Shaping a minibinder against a TonB C-terminal domain-containing protein

The target, a TonB C-terminal domain-containing protein from Phenylobacterium: MIRRAFTISAILLAVATSAGAAEKDAPAKPNGQYVDLAPVALPIVVDGQVINYVFVSTRLQLSATADVIKLRAKEPYFRDALVRAAHKAPFTDPKDYTVVDVPRLQAVLFREASAIAGGKNIKAAVVTAQTPKQRRGLPKPSTSAAAPQVRP

The starting binder, 89 residues long: QLKYYEFSSRLDRLLRKEMKKRSKSYGMSEDEIKEHNKILLSEAEDSFKELYKRSKFDPDSLEDLAEAYLEQFDEQMEFFRKENKKKKQ

The predicted pose of the binder on its target:
Amino acid sequence: MIRRAFTISAILLAVATSAGAAEKDAPAKPNGQYVDLAPVALPIVVDGQVINYVFVSTRLQLSATADVIKLRAKEPYFRDALVRAAHKAPFTDPKDYTVVDVPRLQAVLFREASAIAGGKNIKAAVVTAQTPKQRRGLPKPSTSAAAPQVRP
Amino acid sequence: QLKYYEFSSRLDRLLRKEMKKRSKSYGMSEDEIKEHNKILLSEAEDSFKELYKRSKFDPDSLEDLAEAYLEQFDEQMEFFRKENKKKKQ
Repeated sequence: MIRRAFTISAILLAVATSAGAAEKDAPAKPNGQYVDLAPVALPIVVDGQVINYVFVSTRLQLSATADVIKLRAKEPYFRDALVRAAHKAPFTDPKDYTVVDVPRLQAVLFREASAIAGGKNIKAAVVTAQTPKQRRGLPKPSTSAAAPQVRP
Repeated sequence: QLKYYEFSSRLDRLLRKEMKKRSKSYGMSEDEIKEHNKILLSEAEDSFKELYKRSKFDPDSLEDLAEAYLEQFDEQMEFFRKENKKKKQ
């Protein structure tokens, strides 16, 4: 089962576009220094109930002077901090239960990773891929512009 | 509560069994298995604890949690395999 490329390939286009809403052409090549985090299953929680999981891949962009080897060895700590944060304050997107709240996840991961890496070694945290476990059978969030509850 | 321990034990046994099977498929050493599985099992238990506390827990949620964590395990093993190849290059 080491050839799970199909799962990863399914998350390439749509997720990266959503995650990179700040830039439509997200450069995948900063100064060439980064740490990719292993994918994690993050819960989507609505009304106190887990209704879905989203597999999220992230990248820590490093400063040009960061020690890439040292920081790559810290990948388990960065990943664990993200998962624990997601359980304490889930990154549910109220408008779409098949994705995470990307801006908030990126901000939380940036803070957690900066605390672990020390100094100004982390420039940014970026969601590079998202794959929902379920795309169907989910409660529909509100489709109104203000996102009110749809199920009266 | 007794149901919590029953479900928690069932989840733990399922994950350990399946992760051990899949670890053999990836060719992991005993040390690599022990290290990674400790983290993943702890995270799965914390997720189950949060799910169970919400009082809307049902048996399908247990299977969904286990499936999600097994898929996460597979993706993480592939990630670590790639990282190990980079170190050897």

The site on the target had two neighboring parts. One was built from strands and loops, including the stretch from Asp36 to Ala41, the aromatic residues Tyr53 and Phe55, and Lys133. The other was a helical surface bearing Arg79, Asp80, Arg84, His87 and Lys88. The binder's third helix lay along the first part and its second helix mainly along the other.

All structures and changes in binding described here came from computer prediction, not from laboratory measurement. Each variant was made from the best design so far, called the parent, and compared with it. Mutated residues always belong to the binder, and the residues they touch belong to the target.

The first variant combined Glu67→Leu, Tyr69→Phe and Phe79→Met in the third helix. Glu67 had formed a salt bridge with Lys133, Tyr69 had grazed His87, and Phe79 had rested on Asp36, Leu37 and Ala38. The modelled interface deteriorated sharply, and the binder could not be placed reliably. Losing a charge pair and an aromatic contact together may have been responsible, but their effects could not be separated.

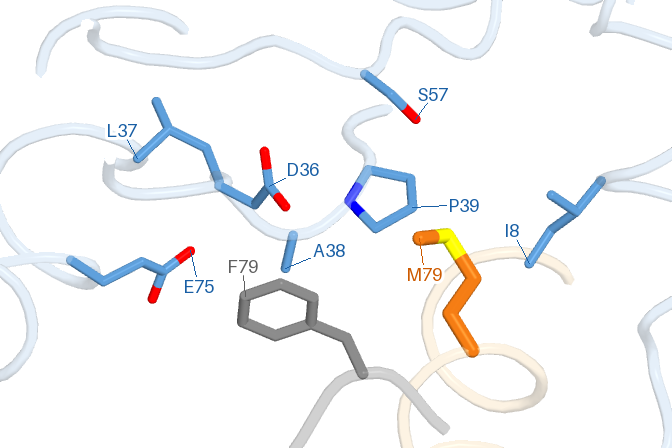
Phe79→Met, laid onto the parent's pose near target Asp36 to Pro39, with the old side chain gray, the new one orange and target residues blue. Here and below, any dashes link polar atoms that lie close in one sampled model; the discussion ignores those that don't recur across predictions.

Glu75→Met changed a third-helix residue that lay against Pro39. This variant came out ahead in the prediction and became the parent. In a shifted pose, methionine kept the Pro39 contact and also reached Phe55. A proline ring and a phenyl ring offer a carboxylate no good partner, so a flexible nonpolar chain probably suited this spot better.

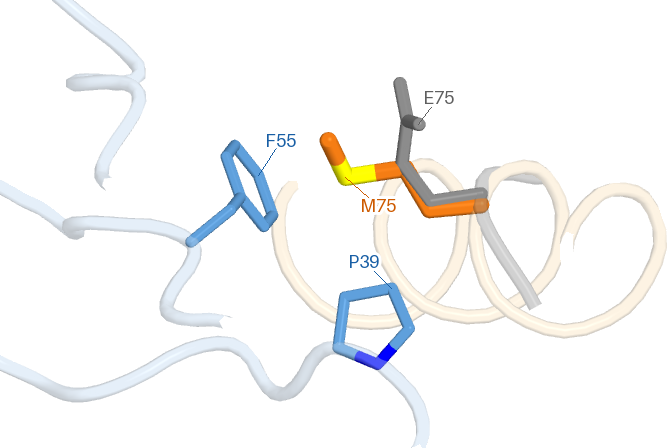
Glu75→Met beside target Pro39 and Phe55, with the old binder laid onto the new pose.

Asp46→Glu and Arg54→Lys in the second helix came with Glu78→Ala in the third. Asp46 had formed a salt bridge with Arg84, Arg54 had packed against Lys88 and hydrogen-bonded to its backbone, and Glu78 had no lasting contact. The modelled interface improved, and all three mutations were carried forward. Glu46 kept the salt bridge and Lys54 the hydrogen bond, so the contacts did not explain the gain. Alanine favors helices and may have helped, but it was not tested alone.

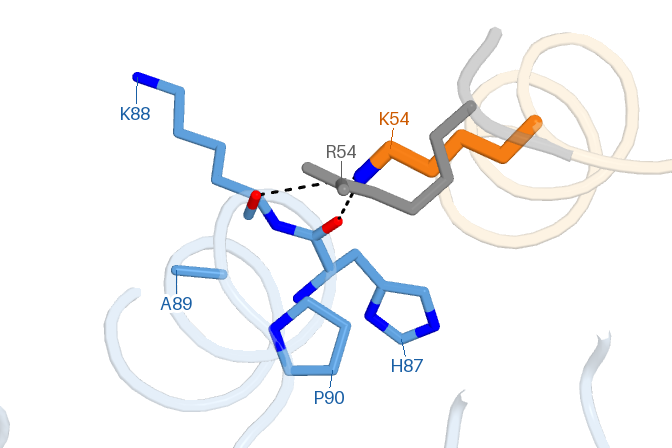
Arg54→Lys near target His87, Lys88, Ala89 and Pro90.

Phe79→Lys replaced a ring that now spanned Asp36, Leu37, Ala38 and Pro39. The variant was far inferior by the score. Lysine found no stable partner, even with Asp36 in that stretch, and the binder's Gln72 and Phe80 lost their packing on Ala41 and Ala38, respectively. The broad ring had probably anchored this end of the helix in a way that a thin, charged chain could not.

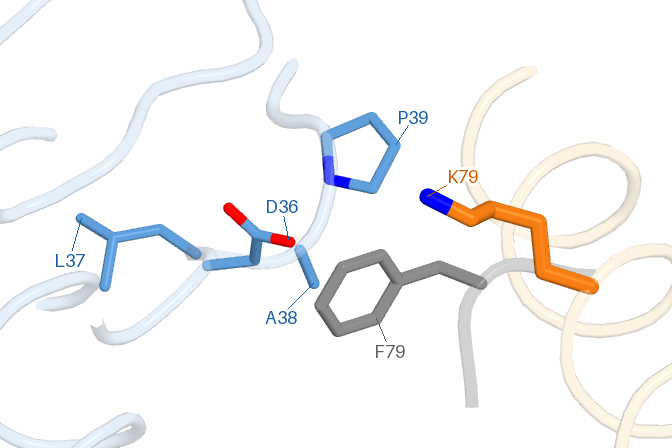
Phe79→Lys beside target Asp36, Leu37, Ala38 and Pro39.

The next variant carried Glu43→Arg, Gln72→Phe and Glu83→Lys. Glu43 had paired with the target's Arg79 while lying near Asp80, and Glu83 had sat near the similarly charged Asp36. Gln72 had touched Val40, Ala41 and Phe55 and hydrogen-bonded to the Ala41 backbone. The variant came out far behind in the prediction, with no dependable pose. The charge reversals could have eased repulsion, but one removed a salt bridge, and phenylalanine could not replace the glutamine's hydrogen bond.

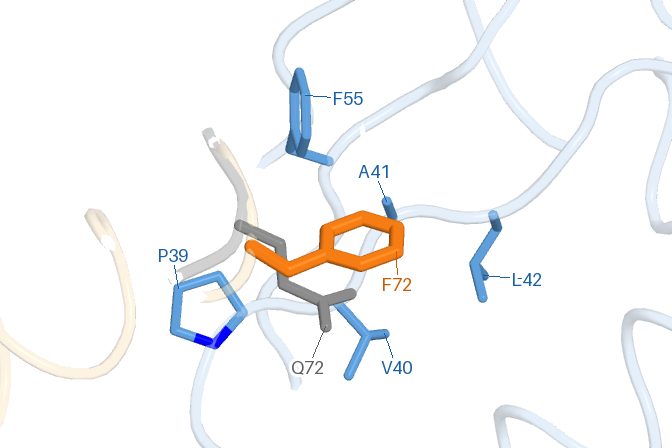
Gln72→Phe, laid onto the parent's pose near target Val40, Ala41 and Phe55.

Glu50→Phe, Ser55→Asp and Phe80→Gln altered residues that had touched His87, Gln49 and Ala38, respectively. The modelled interface deteriorated. Asp55, in the loop after the second helix, kept Gln49 and added a backbone hydrogen bond to Gly48. However, Phe50 only brushed His87 and Pro90, and Gln80 had no lasting contact. The lost packing may have outweighed the new bond.

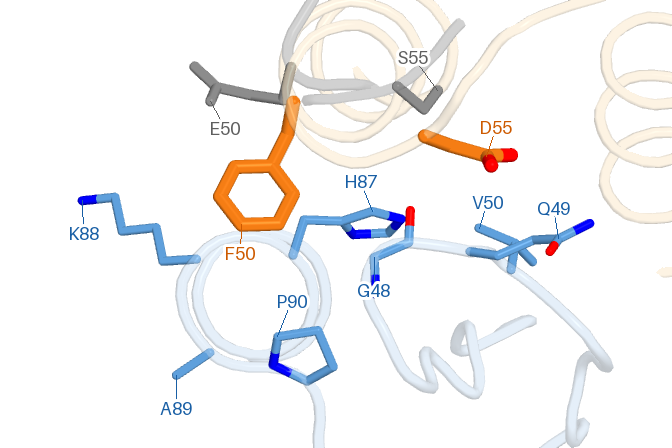
Glu50→Phe and Ser55→Asp near target Gly48, Gln49, His87 and Pro90.

Lys54→Ile, Ala68→Arg and Gln72→Tyr were made together. Lys54 had bonded to the Lys88 backbone, Ala68 had sat against Tyr53 and Lys133, and Gln72 had bonded to the Ala41 backbone. By the score, the result was greatly inferior. The binder adopted a different pose, with Ile54 on Tyr53, Tyr72 on Asp36 to Pro39, and Arg68 making only glancing contacts. Larger side chains at 68 and 72 may not have fitted the original arrangement, which also lost both hydrogen bonds.

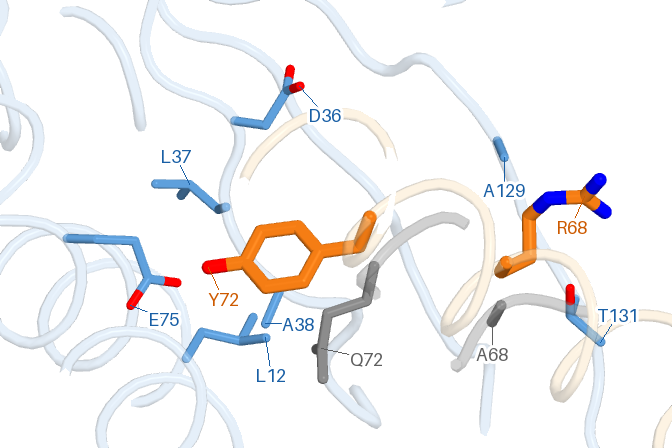
Gln72→Tyr and Ala68→Arg with target Asp36, Leu37, Ala38, Ala129 and Thr131, the old binder laid onto the new pose.

Ser55→Tyr changed only the loop residue that touched Gln49. The prediction came out about level, and the parent was kept. Tyrosine lay on Val45 and Gly48 instead, and the binder's Asp64 gained a salt bridge with Lys133. New contacts thus brought no net benefit, perhaps because the loop had merely traded one peripheral contact for another.

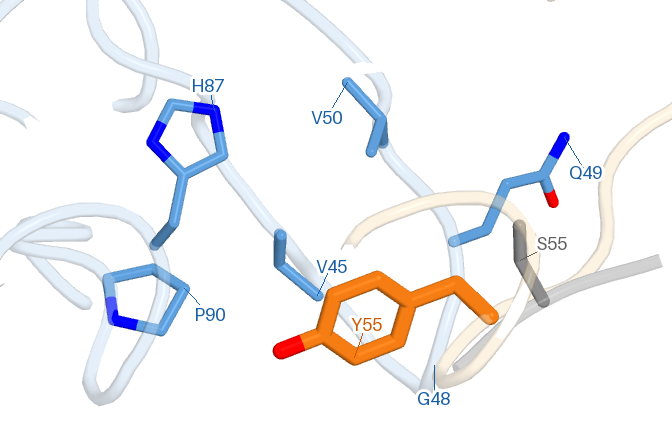
Ser55→Tyr near target Val45, Gly48 and Gln49.

Glu46→Asp, Gln72→Glu and Phe79→Gln affected the Arg84 salt bridge, the Ala41 hydrogen bond and the ring lying along Asp36 to Pro39. The modelled interface deteriorated severely, and no reliable pose emerged. Aspartate had already paired with Arg84 in earlier designs, making the other two mutations likelier causes. Glutamate resembles glutamine in shape but is charged and lacks its hydrogen-bond donor, while glutamine at 79 offers no flat nonpolar face.

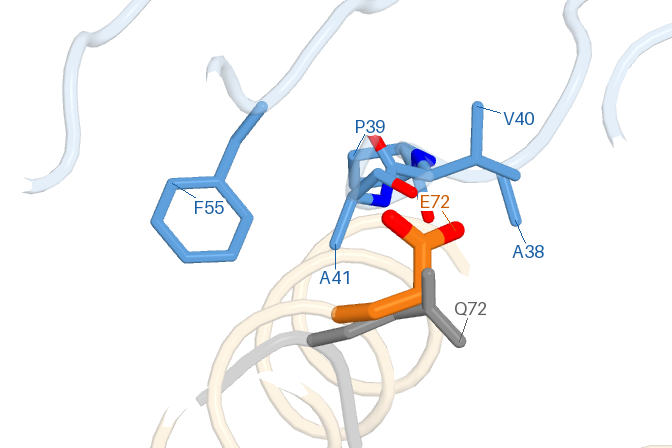
Gln72→Glu, laid onto the parent's pose near target Val40, Ala41 and Phe55.

Met75→Leu exchanged one nonpolar residue for another against Pro39 and Phe55. It came out behind in the prediction. Leucine touched the same residues, though the pose shifted. Nonpolar character alone was apparently not enough, and methionine's longer, unbranched chain may have fitted the two rings more comfortably.

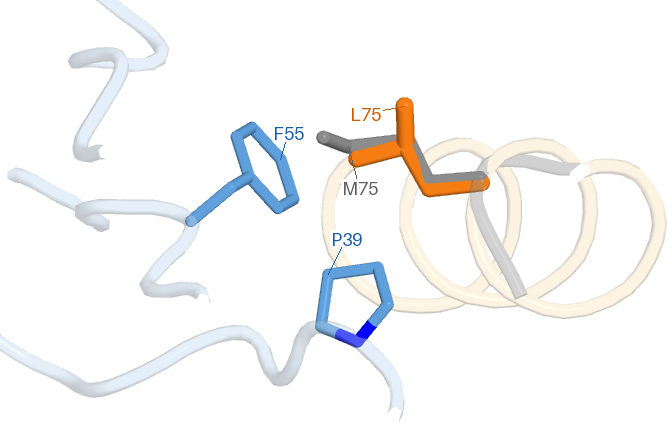
Met75→Leu beside target Pro39 and Phe55.

Another variant joined Met75→Leu to Glu67→Asp and Phe80→Met. Besides the methionine on Pro39 and Phe55, this altered the salt bridge to Lys133 and a contact with Ala38. The variant was inferior by the score. Leu75 again kept its partners, the shorter Asp67 scarcely reached Lys133, and Met80 made no lasting contact. Leucine had been unfavorable alone, so the cost of the other mutations remained uncertain.

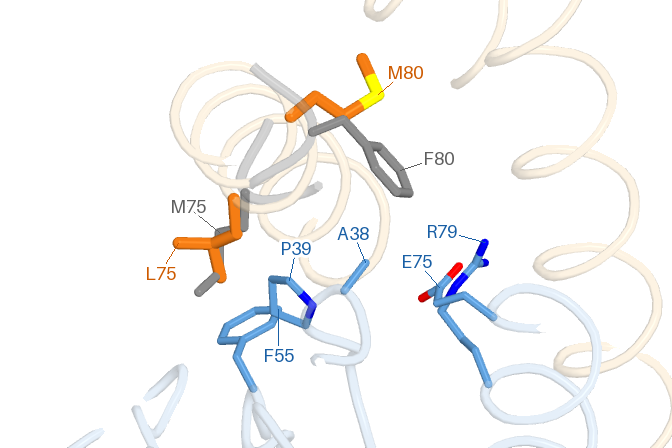
Met75→Leu and Phe80→Met near target Ala38, Pro39 and Phe55.

Glu50→Ser, Lys54→Asp and Phe79→Met changed residues that had engaged His87, the Lys88 backbone and Asp36 to Pro39, respectively. The prediction put this variant far behind. In a shifted pose, Ser50 hydrogen-bonded to the His87 backbone, but Asp54 made only faint contacts and Met79 held only Ala38. The binder's Gln72 and Phe80 lost packing just as they had with Phe79→Lys, which suggested that the missing ring contributed.

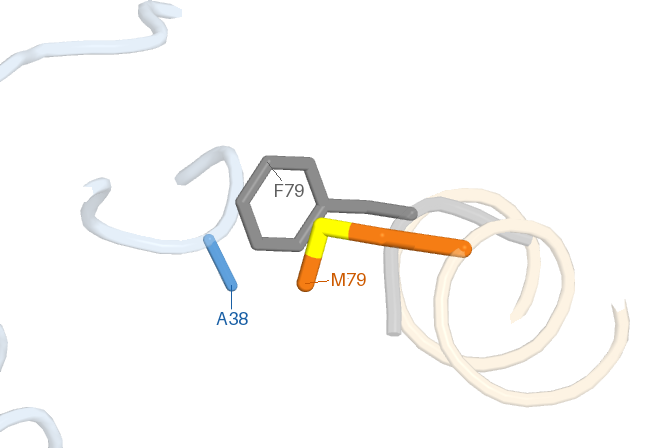
Phe79→Met beside target Ala38, with the old binder laid onto the new pose.

Leu65→Met, Gln76→Phe and Phe79→Ser all lay in the third helix. Leu65 had touched Tyr53, Gln76 had rested on Ala38 and Pro39 and hydrogen-bonded to the Pro39 backbone, and Phe79 had covered Asp36 to Pro39. The modelled interface deteriorated greatly. The pose shifted and Met65 kept Tyr53, but Phe76 merely grazed the target's Arg79 and Ser79 lost contact. The new ring apparently replaced neither the old ring nor the hydrogen bond.

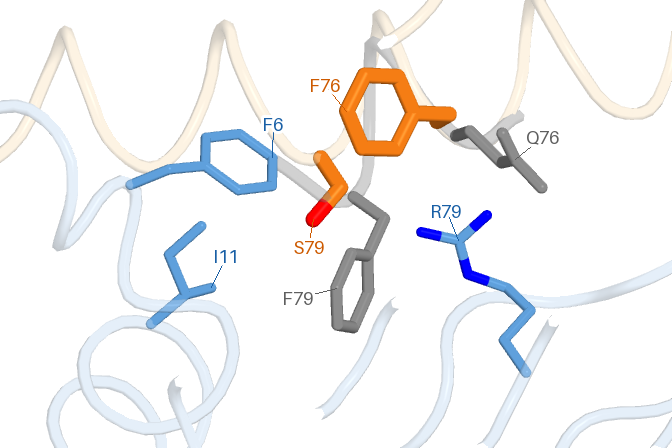
Gln76→Phe and Phe79→Ser with target Phe6, Ile11 and Arg79, the old binder laid onto the new pose.

Leu65→Tyr changed only the residue resting on Tyr53. This variant was far superior by the score and became the parent. Tyrosine kept Tyr53 while also packing against His87 and hydrogen-bonding to it. As the pose shifted, the binder's Glu71 gained a salt bridge with Lys133, although its Ser47 and Lys54 lost their hydrogen bonds to His87 and Lys88. The long ring and polar tip probably helped by linking the two parts of the site.

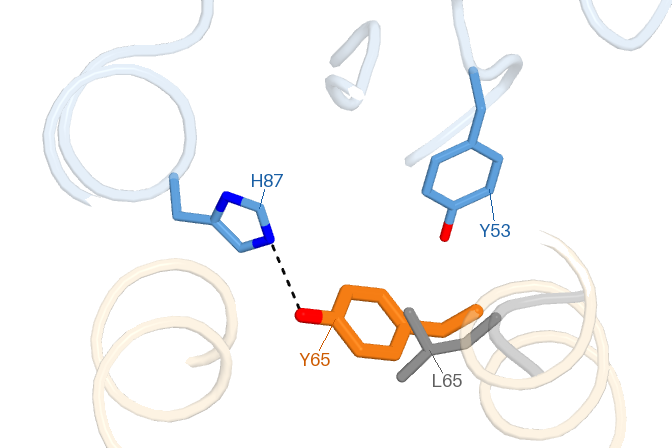
Leu65→Tyr with target Tyr53 and His87.

Ile39→Arg, Tyr65→Phe and Asp74→Glu followed. Ile39 and Asp74 had no lasting contacts, whereas Tyr65 had linked Tyr53 and His87. The variant came out behind in the prediction. The pose shifted, Phe65 touched only Tyr53, and the binder's Glu71 lost its salt bridge. This was consistent with a role for the tyrosine hydroxyl, but Arg39 also brought positive charge near the target's Arg79, so the cause was not isolated.

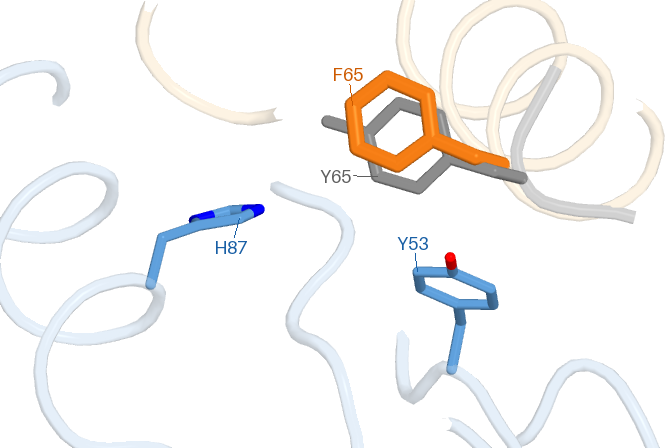
Tyr65→Phe with target Tyr53 and His87, the old binder laid onto the new pose.

Ser9→Lys, in the first helix, was combined with Gln72→Glu and Asp74→Glu. Only Gln72 had held the target, through Val40 and Ala41. The modelled interface deteriorated steeply, leaving no trustworthy pose. The likeliest cause was the carboxylate at 72, placed against nonpolar residues and unable to donate a hydrogen bond, though effects on the binder's own fold could not be excluded.

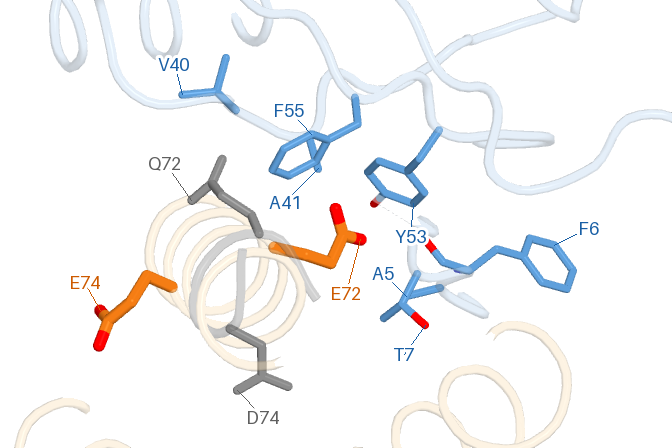
Gln72→Glu and Asp74→Glu, with target residues including Val40, Ala41, Tyr53 and Phe55.

Phe80→His altered a ring that touched Ala38 and the target's Glu75. The variant was about equal by the score, and the parent stayed. The pose shifted and histidine had no lasting contact, which suggested that Phe80 contributed little, unlike its neighbor Phe79.

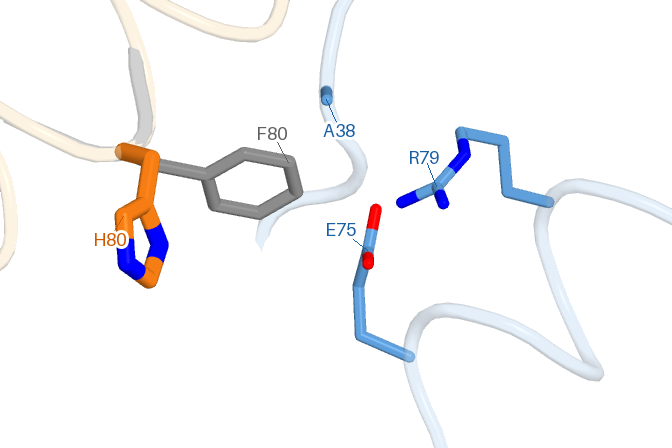
Phe80→His near target Ala38, Glu75 and Arg79.

The best design overall was the Leu65→Tyr variant, which also carried Asp46→Glu, Arg54→Lys, Glu75→Met and Glu78→Ala. Its interface was predicted with confidence and was far superior by the score to that of the start.

Its sequence: QLKYYEFSSRLDRLLRKEMKKRSKSYGMSEDEIKEHNKILLSEAEESFKELYKKSKFDPDSLEDYAEAYLEQFDMQMAFFRKENKKKKQ

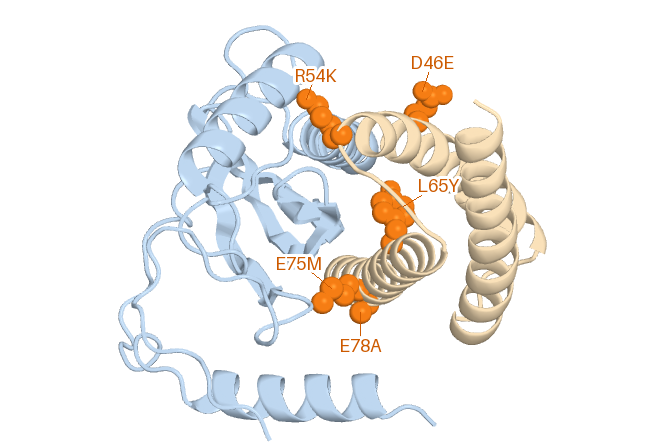
The final complex, with the target pale blue, the binder pale orange and side chains that differ from the start as orange spheres.

The predictions favored a binder whose third helix carried the interface. Single mutations gave the clearest support for tyrosine at binder position 65, linking the target's Tyr53 and His87, methionine at 75 against Pro39 and Phe55, and phenylalanine at 79 along Asp36 to Pro39. Combined mutations suggested keeping glutamines at 72 and 76 to bond with the Ala41 and Pro39 backbone, a small residue at 68, and glutamate at 67, which joined Glu71 in pairing with the target's Lys133. Binder positions 55 and 80 each tolerated a substitution without benefit. The predictions argued against losing the ring at 79, putting leucine or glutamate at 75, and replacing the glutamine at 72 with a charged or aromatic side chain.